# Reshaping a minibinder for a bacterial putative acetyltransferase

The target is a putative acetyltransferase from bacteria.

Target sequence: MVCKEGEIRIGDYSNIGTDCALLSETKIEIGRYVFLAGRCYLVAGGNHGFKDRETPIMFQPSLSKGGITVEEDVWLGASVTVLDGVVLGKGTVVGAASLVNRPIPPYSIAYGVPARRVQER

Starting minibinder: SKEEEKEYLKELKNLLEEMKEMEESVKEKAKAHILILDEMLKVSDNPLIKEIKKDLEEFIKELEKKGATEEVTRMLLNINRKEENLPYV

The predicted pose of the binder on its target:
Amino acid sequence: MVCKEGEIRIGDYSNIGTDCALLSETKIEIGRYVFLAGRCYLVAGGNHGFKDRETPIMFQPSLSKGGITVEEDVWLGASVTVLDGVVLGKGTVVGAASLVNRPIPPYSIAYGVPARRVQER
Amino acid sequence: SKEEEKEYLKELKNLLEEMKEMEESVKEKAKAHILILDEMLKVSDNPLIKEIKKDLEEFIKELEKKGATEEVTRMLLNINRKEENLPYV
């Protein structure tokens, strides 16, 4: 677990698997009864603007998308990556080796690169 | 010490009560993971995926029979270790 400059909160009865990395420039909020299997990577930061063609991307201001929220009762399989701005809705299951780059509604079953909701639970 | 033992027993009671509340949710989520593995099998014939699916099926059966015993909890840990070796799909 790695905290950079932001806040990380983890609710009661949650389990963070081995070798997970939680990198927060703003916030990572993890609810109650959340299970992160091993090697998950949650990155709440590092978003730079790129529409200005005259300024290299790394020098454009970092744009926060509001951090990461993992709502209660979520289960991430091993090696899931979650990017800034994502809200994983209550009761969602994300398959192993997935990349989550946008919010996922509550009670979803999602997987892939990028992760897509394939079913409601 | 007696104080340390008392605190540990309190935490263990809370954990056991938590596991009871979560048992149905754990079974439902394990079934959801099986659905995901079935989707992966449509585009991959990696034998590890089949192995993990079989392990999850057995985990669900044992959880239903025995509850969240140490033995059954260890089954889940072993499943997660196998998942760490899955390639991206």

Every structure and effect here comes from comparing computer predictions, and none is measured.

## 1. What does E21H/H33Q do?

The binder's Glu21 grazes target Tyr33, and its His33 rests on target Trp75. The pair is expected to help, so this mutant becomes the reference, the design that subsequent changes build on and are compared with.

His21 lies against target Tyr13 and Tyr33. Gln33 keeps Trp75, reaches target Val93 and hydrogen-bonds to the backbone of Val94. Elsewhere, binder Glu11 gains a hydrogen bond to target Thr18, while binder Glu28 loses its salt bridge to target Arg121. Ring packing or the new hydrogen bonds could explain the gain.

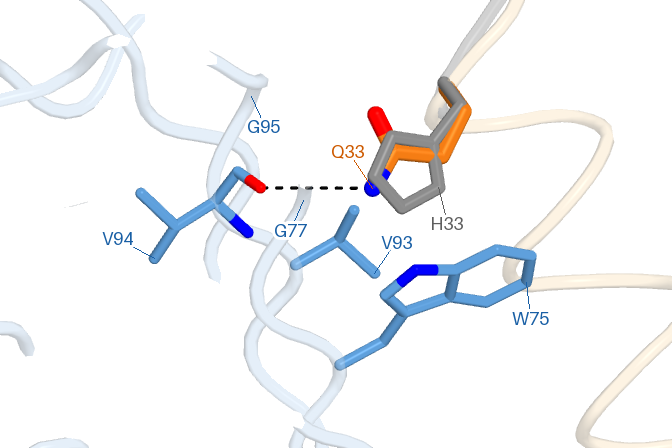
H33Q, with the old side chain gray, the new one orange, and target residues including Trp75, Val93 and Val94 blue. Throughout, dashed lines are the polar contacts of just the one model drawn; only those that persist from model to model count as bonds in the text.

## 2. How does E18K/Y88F fare?

Binder Glu18 touches target Tyr33, while the binder's loop residue Tyr88 meets target Ala97 and Val113. These changes are expected to hurt badly. No reliable complex emerges, and either the reversed charge or the missing hydroxyl may be responsible.

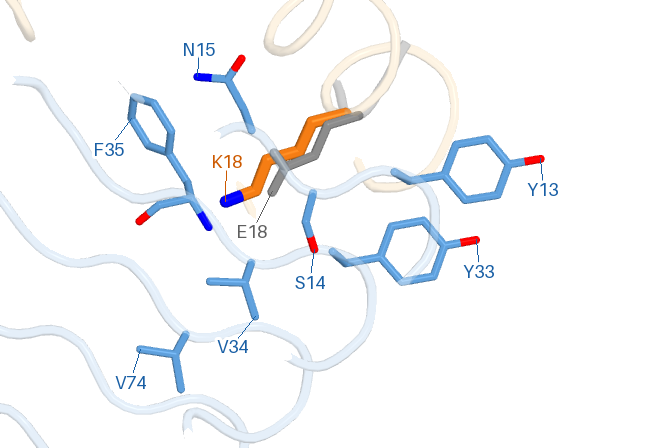
E18K, overlaid on the reference pose near target Tyr13, Tyr33 and Phe35.

## 3. What comes of H21F/M22W?

The binder's His21 and Met22 share target Tyr33, with His21 also reaching target Tyr13. Swapping both is expected to hurt greatly. The binder's placement becomes uncertain, perhaps because two larger rings crowd the tyrosines.

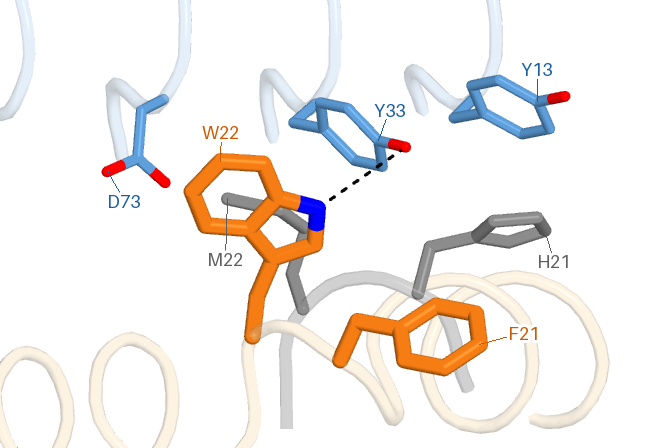
H21F and M22W beside target Tyr13, Tyr33 and Asp73.

## 4. What about L15A/E83W?

Binder Leu15 leans on target Phe35, and binder Glu83 touches target Ala96 and hydrogen-bonds to the backbone of Ala78. This combination is expected to hurt severely. Without a trustworthy structure, lost hydrophobic packing and a lost hydrogen bond are only plausible causes.

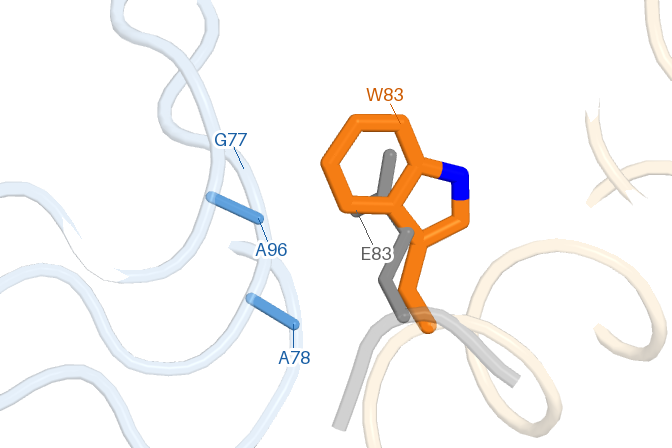
E83W near target Gly77, Ala78 and Ala96.

## 5. Where does L15S/K29Y lead?

Binder Leu15, on target Phe35, now changes alongside Lys29. That lysine contacts target Trp75 and Val93 and holds Asp73 through a salt bridge and a backbone hydrogen bond. Replacing both is expected to hurt a great deal. The arrangement is unresolved, but tyrosine cannot supply the salt bridge, and serine probably covers a ring poorly.

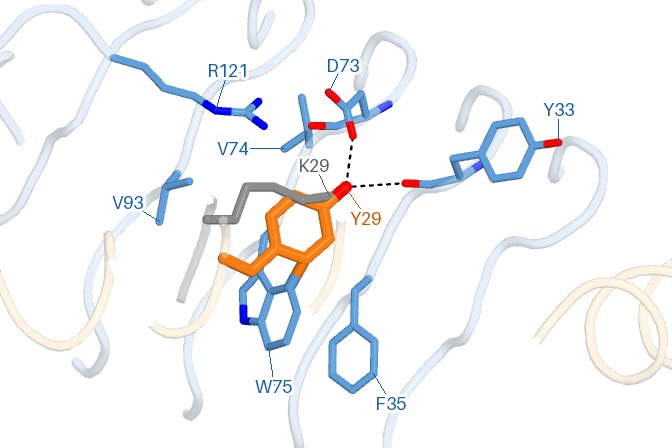
K29Y among target Asp73, Trp75, Val93 and Arg121.

## 6. What happens with E17M/E18R?

On the binder's first helix, Glu17 skims target Tyr13 and Glu18 meets target Tyr33. The changes are expected to hurt, and they leave no dependable pose. A positive charge at position 18 may be unwelcome, although neither arginine nor lysine is tested alone.

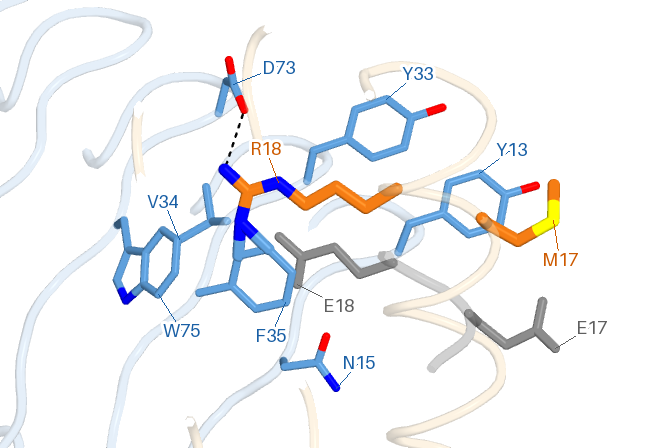
E17M and E18R near target Tyr13, Asn15 and Tyr33.

## 7. What is the effect of E18D/A30L?

Binder Glu18 and Ala30 sit against target Tyr33 and Trp75, respectively. Together the replacements are expected to hurt sharply. The new contacts cannot be established, but aspartate might fall short of the tyrosine, or leucine might crowd the tryptophan.

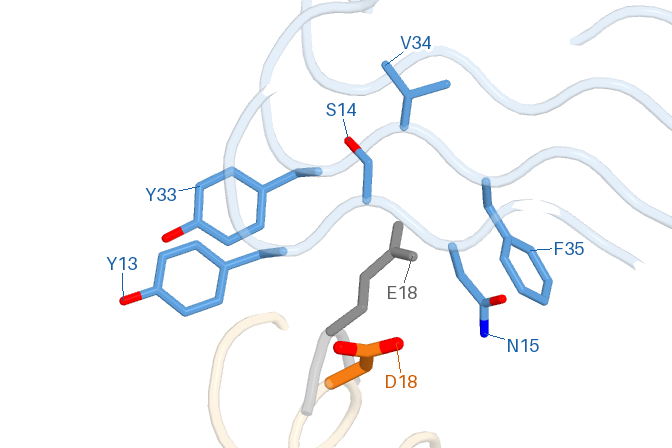
E18D beside target Tyr13, Tyr33 and Phe35.

## 8. How does E11D/I36W compare?

Binder Glu11 touches target Gly17 and hydrogen-bonds to Thr18. Binder Ile36 nestles against target Gly95, Ile109 and Tyr111. This pair is expected to hurt heavily, with no convincing complex formed. Tryptophan may overfill the space, and the shorter aspartate may miss Thr18.

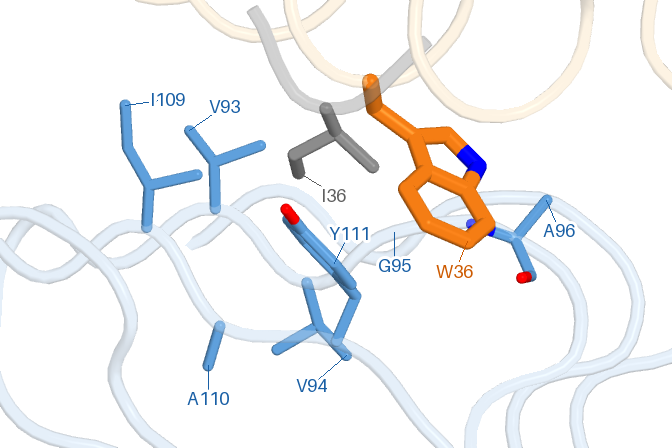
I36W among target Gly95, Ile109 and Tyr111.

## 9. Does V26I/E84T make a difference?

The binder's Val26 brushes target Trp75, and its Glu84 forms a salt bridge with target Arg39. Changing them is expected to hurt. The pose is too uncertain to show why, though short, branched threonine may suit this helical position less than a long side chain.

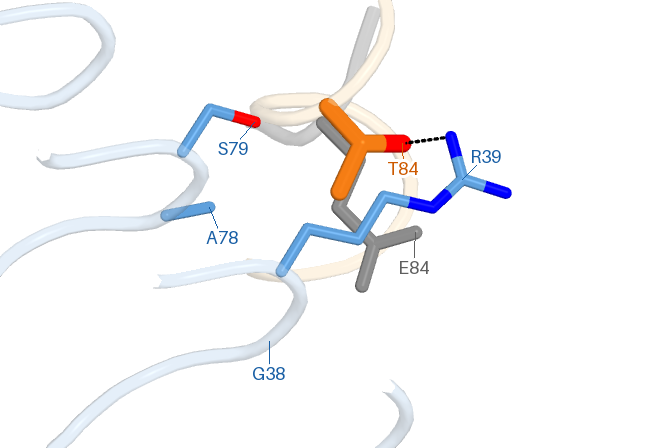
E84T near target Gly38 and Arg39.

## 10. What follows from E28R/L35E?

Both binder residues make only glancing contact, Glu28 with target Arg121 and Leu35 with target Ile109 and Gln119. The swaps are expected to hurt greatly. No placement is reliable, but arginine facing arginine and a charge beside isoleucine are both possible penalties.

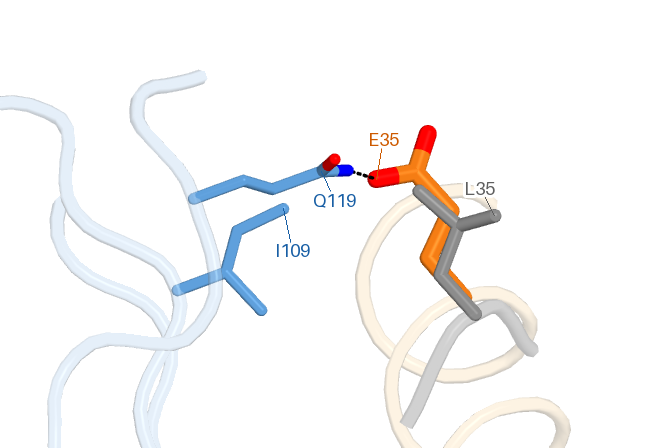
L35E beside target Ile109 and Gln119.

## 11. What does E39H/M40K bring?

On the binder's second helix, Glu39 rests on target Tyr111, while Met40 just reaches target Ala96 and Tyr111. These changes are expected to help substantially, and both enter the reference.

His39 contacts target Tyr111 and Val118. Lys40 lies along Tyr111 and hydrogen-bonds to the backbone of Ala96. Together they probably anchor this part of the helix, though their contributions cannot be separated.

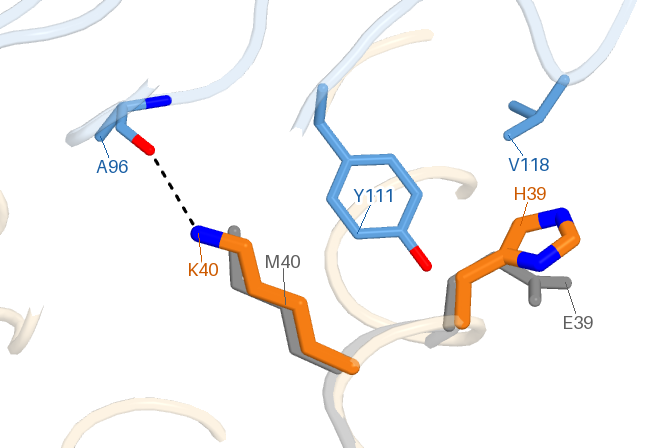
E39H and M40K with target Ala96, Tyr111 and Val118.

## 12. How does E18F/S25K turn out?

Binder Glu18 touches target Tyr33, and binder Ser25 hydrogen-bonds to target Asp73. The pair is expected to make little difference, so the reference stands.

Phe18 contacts target Tyr13, Asn15 and Phe35, and Lys25 forms a salt bridge with Asp73. However, binder His21 loses target Tyr33, and binder Lys29 sits near the like charge of target Arg121. The gains and losses may cancel.

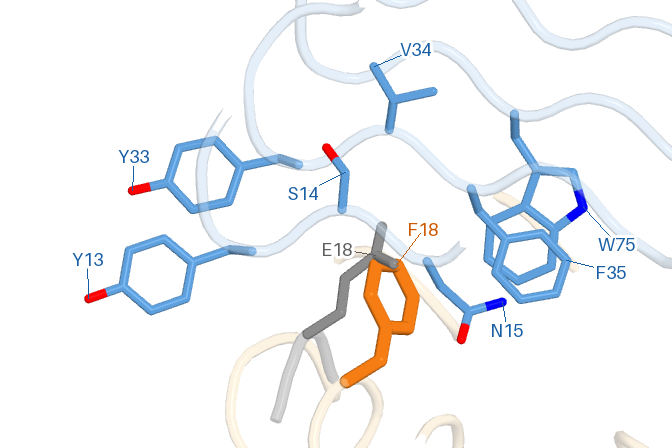
E18F among target Tyr13, Asn15, Tyr33 and Phe35.

## 13. What about E11Y/K40V?

Binder Glu11 hydrogen-bonds to target Thr18, and binder Lys40 to the backbone of target Ala96. Exchanging them is expected to hurt badly. The geometry is uncertain, but valine's side chain cannot make lysine's bond, and tyrosine may be too bulky near Thr18.

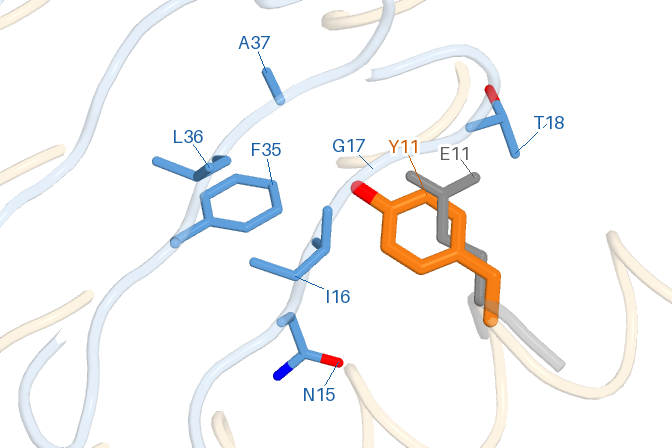
E11Y near target Asn15, Gly17 and Thr18.

## 14. What does L35Y/E84A do?

Binder Leu35 lightly touches target Ile109, Val118 and Gln119. Binder Glu84 lies against target Arg39 and hydrogen-bonds to it through its own backbone. This combination is expected to hurt severely.

Tyr35 meets Ile109 and hydrogen-bonds to Gln119, while Ala84 keeps both Arg39 interactions. Binder Lys29 and His39 lose target Arg121 and Val118, respectively, but the contacts do not readily explain so large a drop.

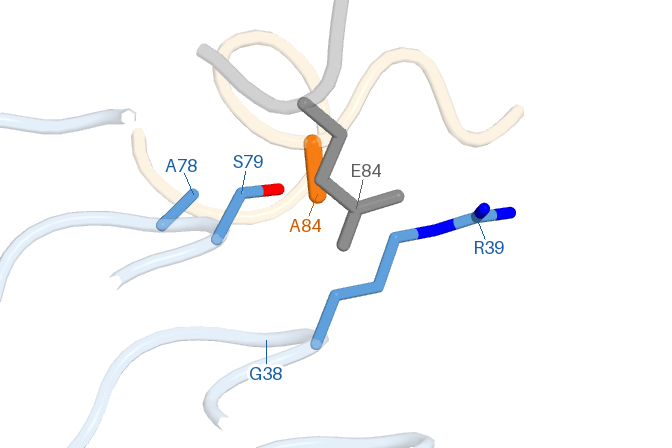
E84A beside target Gly38 and Arg39.

## 15. Where does L35I/N80S lead?

Binder Leu35, at the fringe of target Ile109, Val118 and Gln119, now changes with Asn80, which contacts target Phe35 and Ala37. The two are expected to help and are carried forward.

Ile35 settles against Gln119, and Ser80 hydrogen-bonds to the backbone of target Gly38. The benefit could come from isoleucine's different branching, the small hydroxyl reaching the backbone, or both.

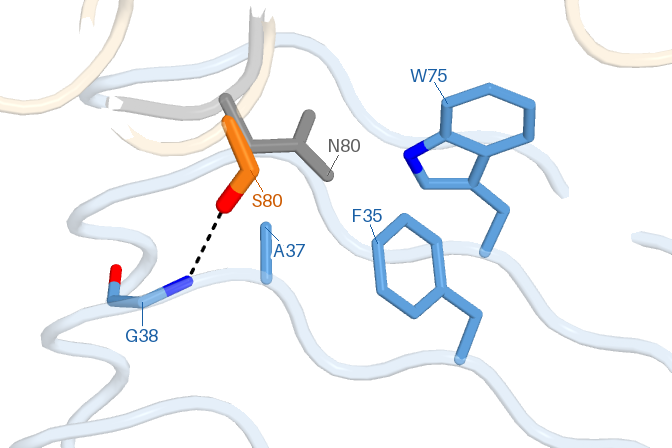
N80S near target Phe35, Ala37 and Gly38.

## 16. How does E11Q/E84M fare?

Binder Glu11 hydrogen-bonds to target Thr18. Binder Glu84 contacts target Gly38 and Arg39, close to the negative Asp19. These changes are expected to be roughly neutral and are not kept.

Gln11 still touches target Gly17 and Thr18 but loses the hydrogen bond. Met84 retains the backbone bond to Arg39 and adds contact with Thr18. Relief from charge repulsion may offset the lost bond.

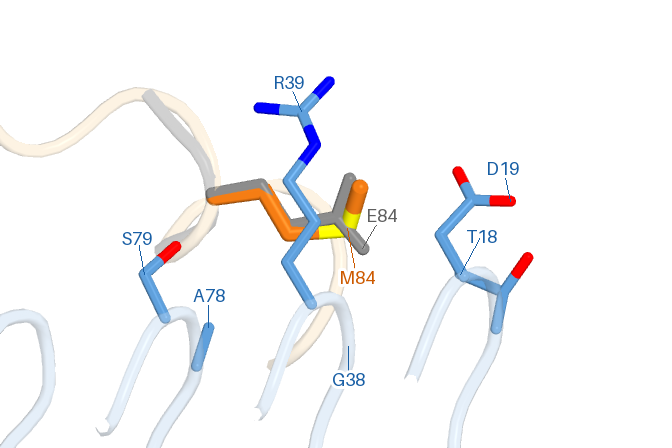
E84M among target Thr18, Asp19, Gly38 and Arg39.

## 17. What comes of E18M/M22K?

Binder Glu18 now contacts target Tyr13 and Tyr33 and hydrogen-bonds to the backbone of Asn15. Met22, in a binder loop, also touches Tyr33. Replacing the two is expected to help, and this mutant becomes the reference.

Met18 gives up the hydrogen bond but spans target Tyr13, Tyr33 and Phe35, while Lys22 stays on Tyr33. Flexible, nonpolar methionine plausibly suits this aromatic patch, though lysine may share the credit.

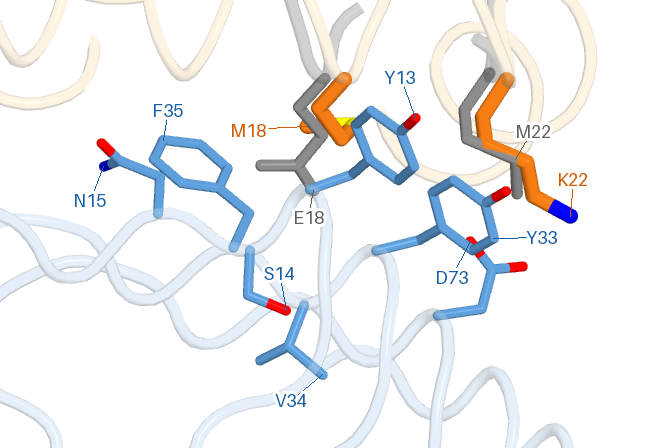
E18M and M22K with target Tyr13, Tyr33, Phe35 and Asp73.

## What does this target want from a binder?

The best design is mutant 17, which carries E18M/E21H/M22K/H33Q/L35I/E39H/M40K/N80S. Together these changes are expected to help greatly relative to the start, and the interface is predicted with confidence.

Final sequence: SKEEEKEYLKELKNLLEMMKHKEESVKEKAKAQIIILDHKLKVSDNPLIKEIKKDLEEFIKELEKKGATEEVTRMLLNISRKEENLPYV

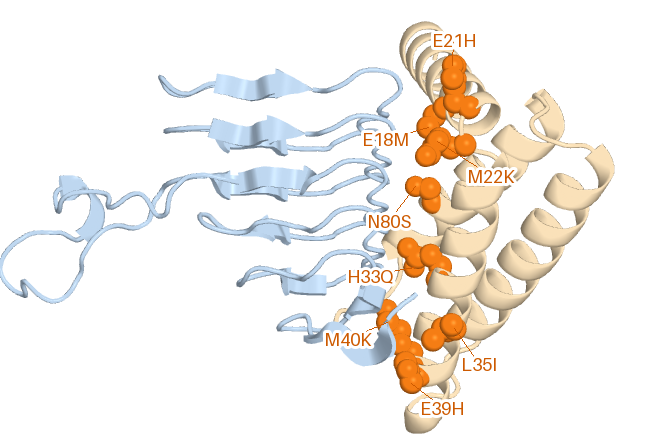
The final complex, with the target pale blue, the binder pale orange and side chains that differ from the start as orange spheres.

The predictions favor covering the target's aromatic patch of Tyr13, Tyr33 and Phe35. The binder does so with nonpolar Leu15 and Met18, the ring of His21 and the long chain of Lys22. Nearby, its Glu11 hydrogen-bonds to target Asn15 and Thr18.

Along the binder's second helix, they favor Ser25 and positive Lys29 facing target Asp73, small Ala30 against target Trp75, and aliphatic Ile36 and the ring of His39 on target Tyr111. Polar side chains that reach the target's backbone are a recurring feature: binder Gln33, Lys40, Ser80 and Glu83 bond to target Val94, Ala96, Gly38 and Ala78, respectively. At binder position 84, length seems to matter more than charge.

The predictions disfavor mutants with large aromatics at binder positions 11, 22, 29, 35, 36 or 83, shortened side chains at 11, 15, 40 or 84, or lysine, arginine or aspartate at 18. Because every change comes paired with another, each of these preferences remains an inference.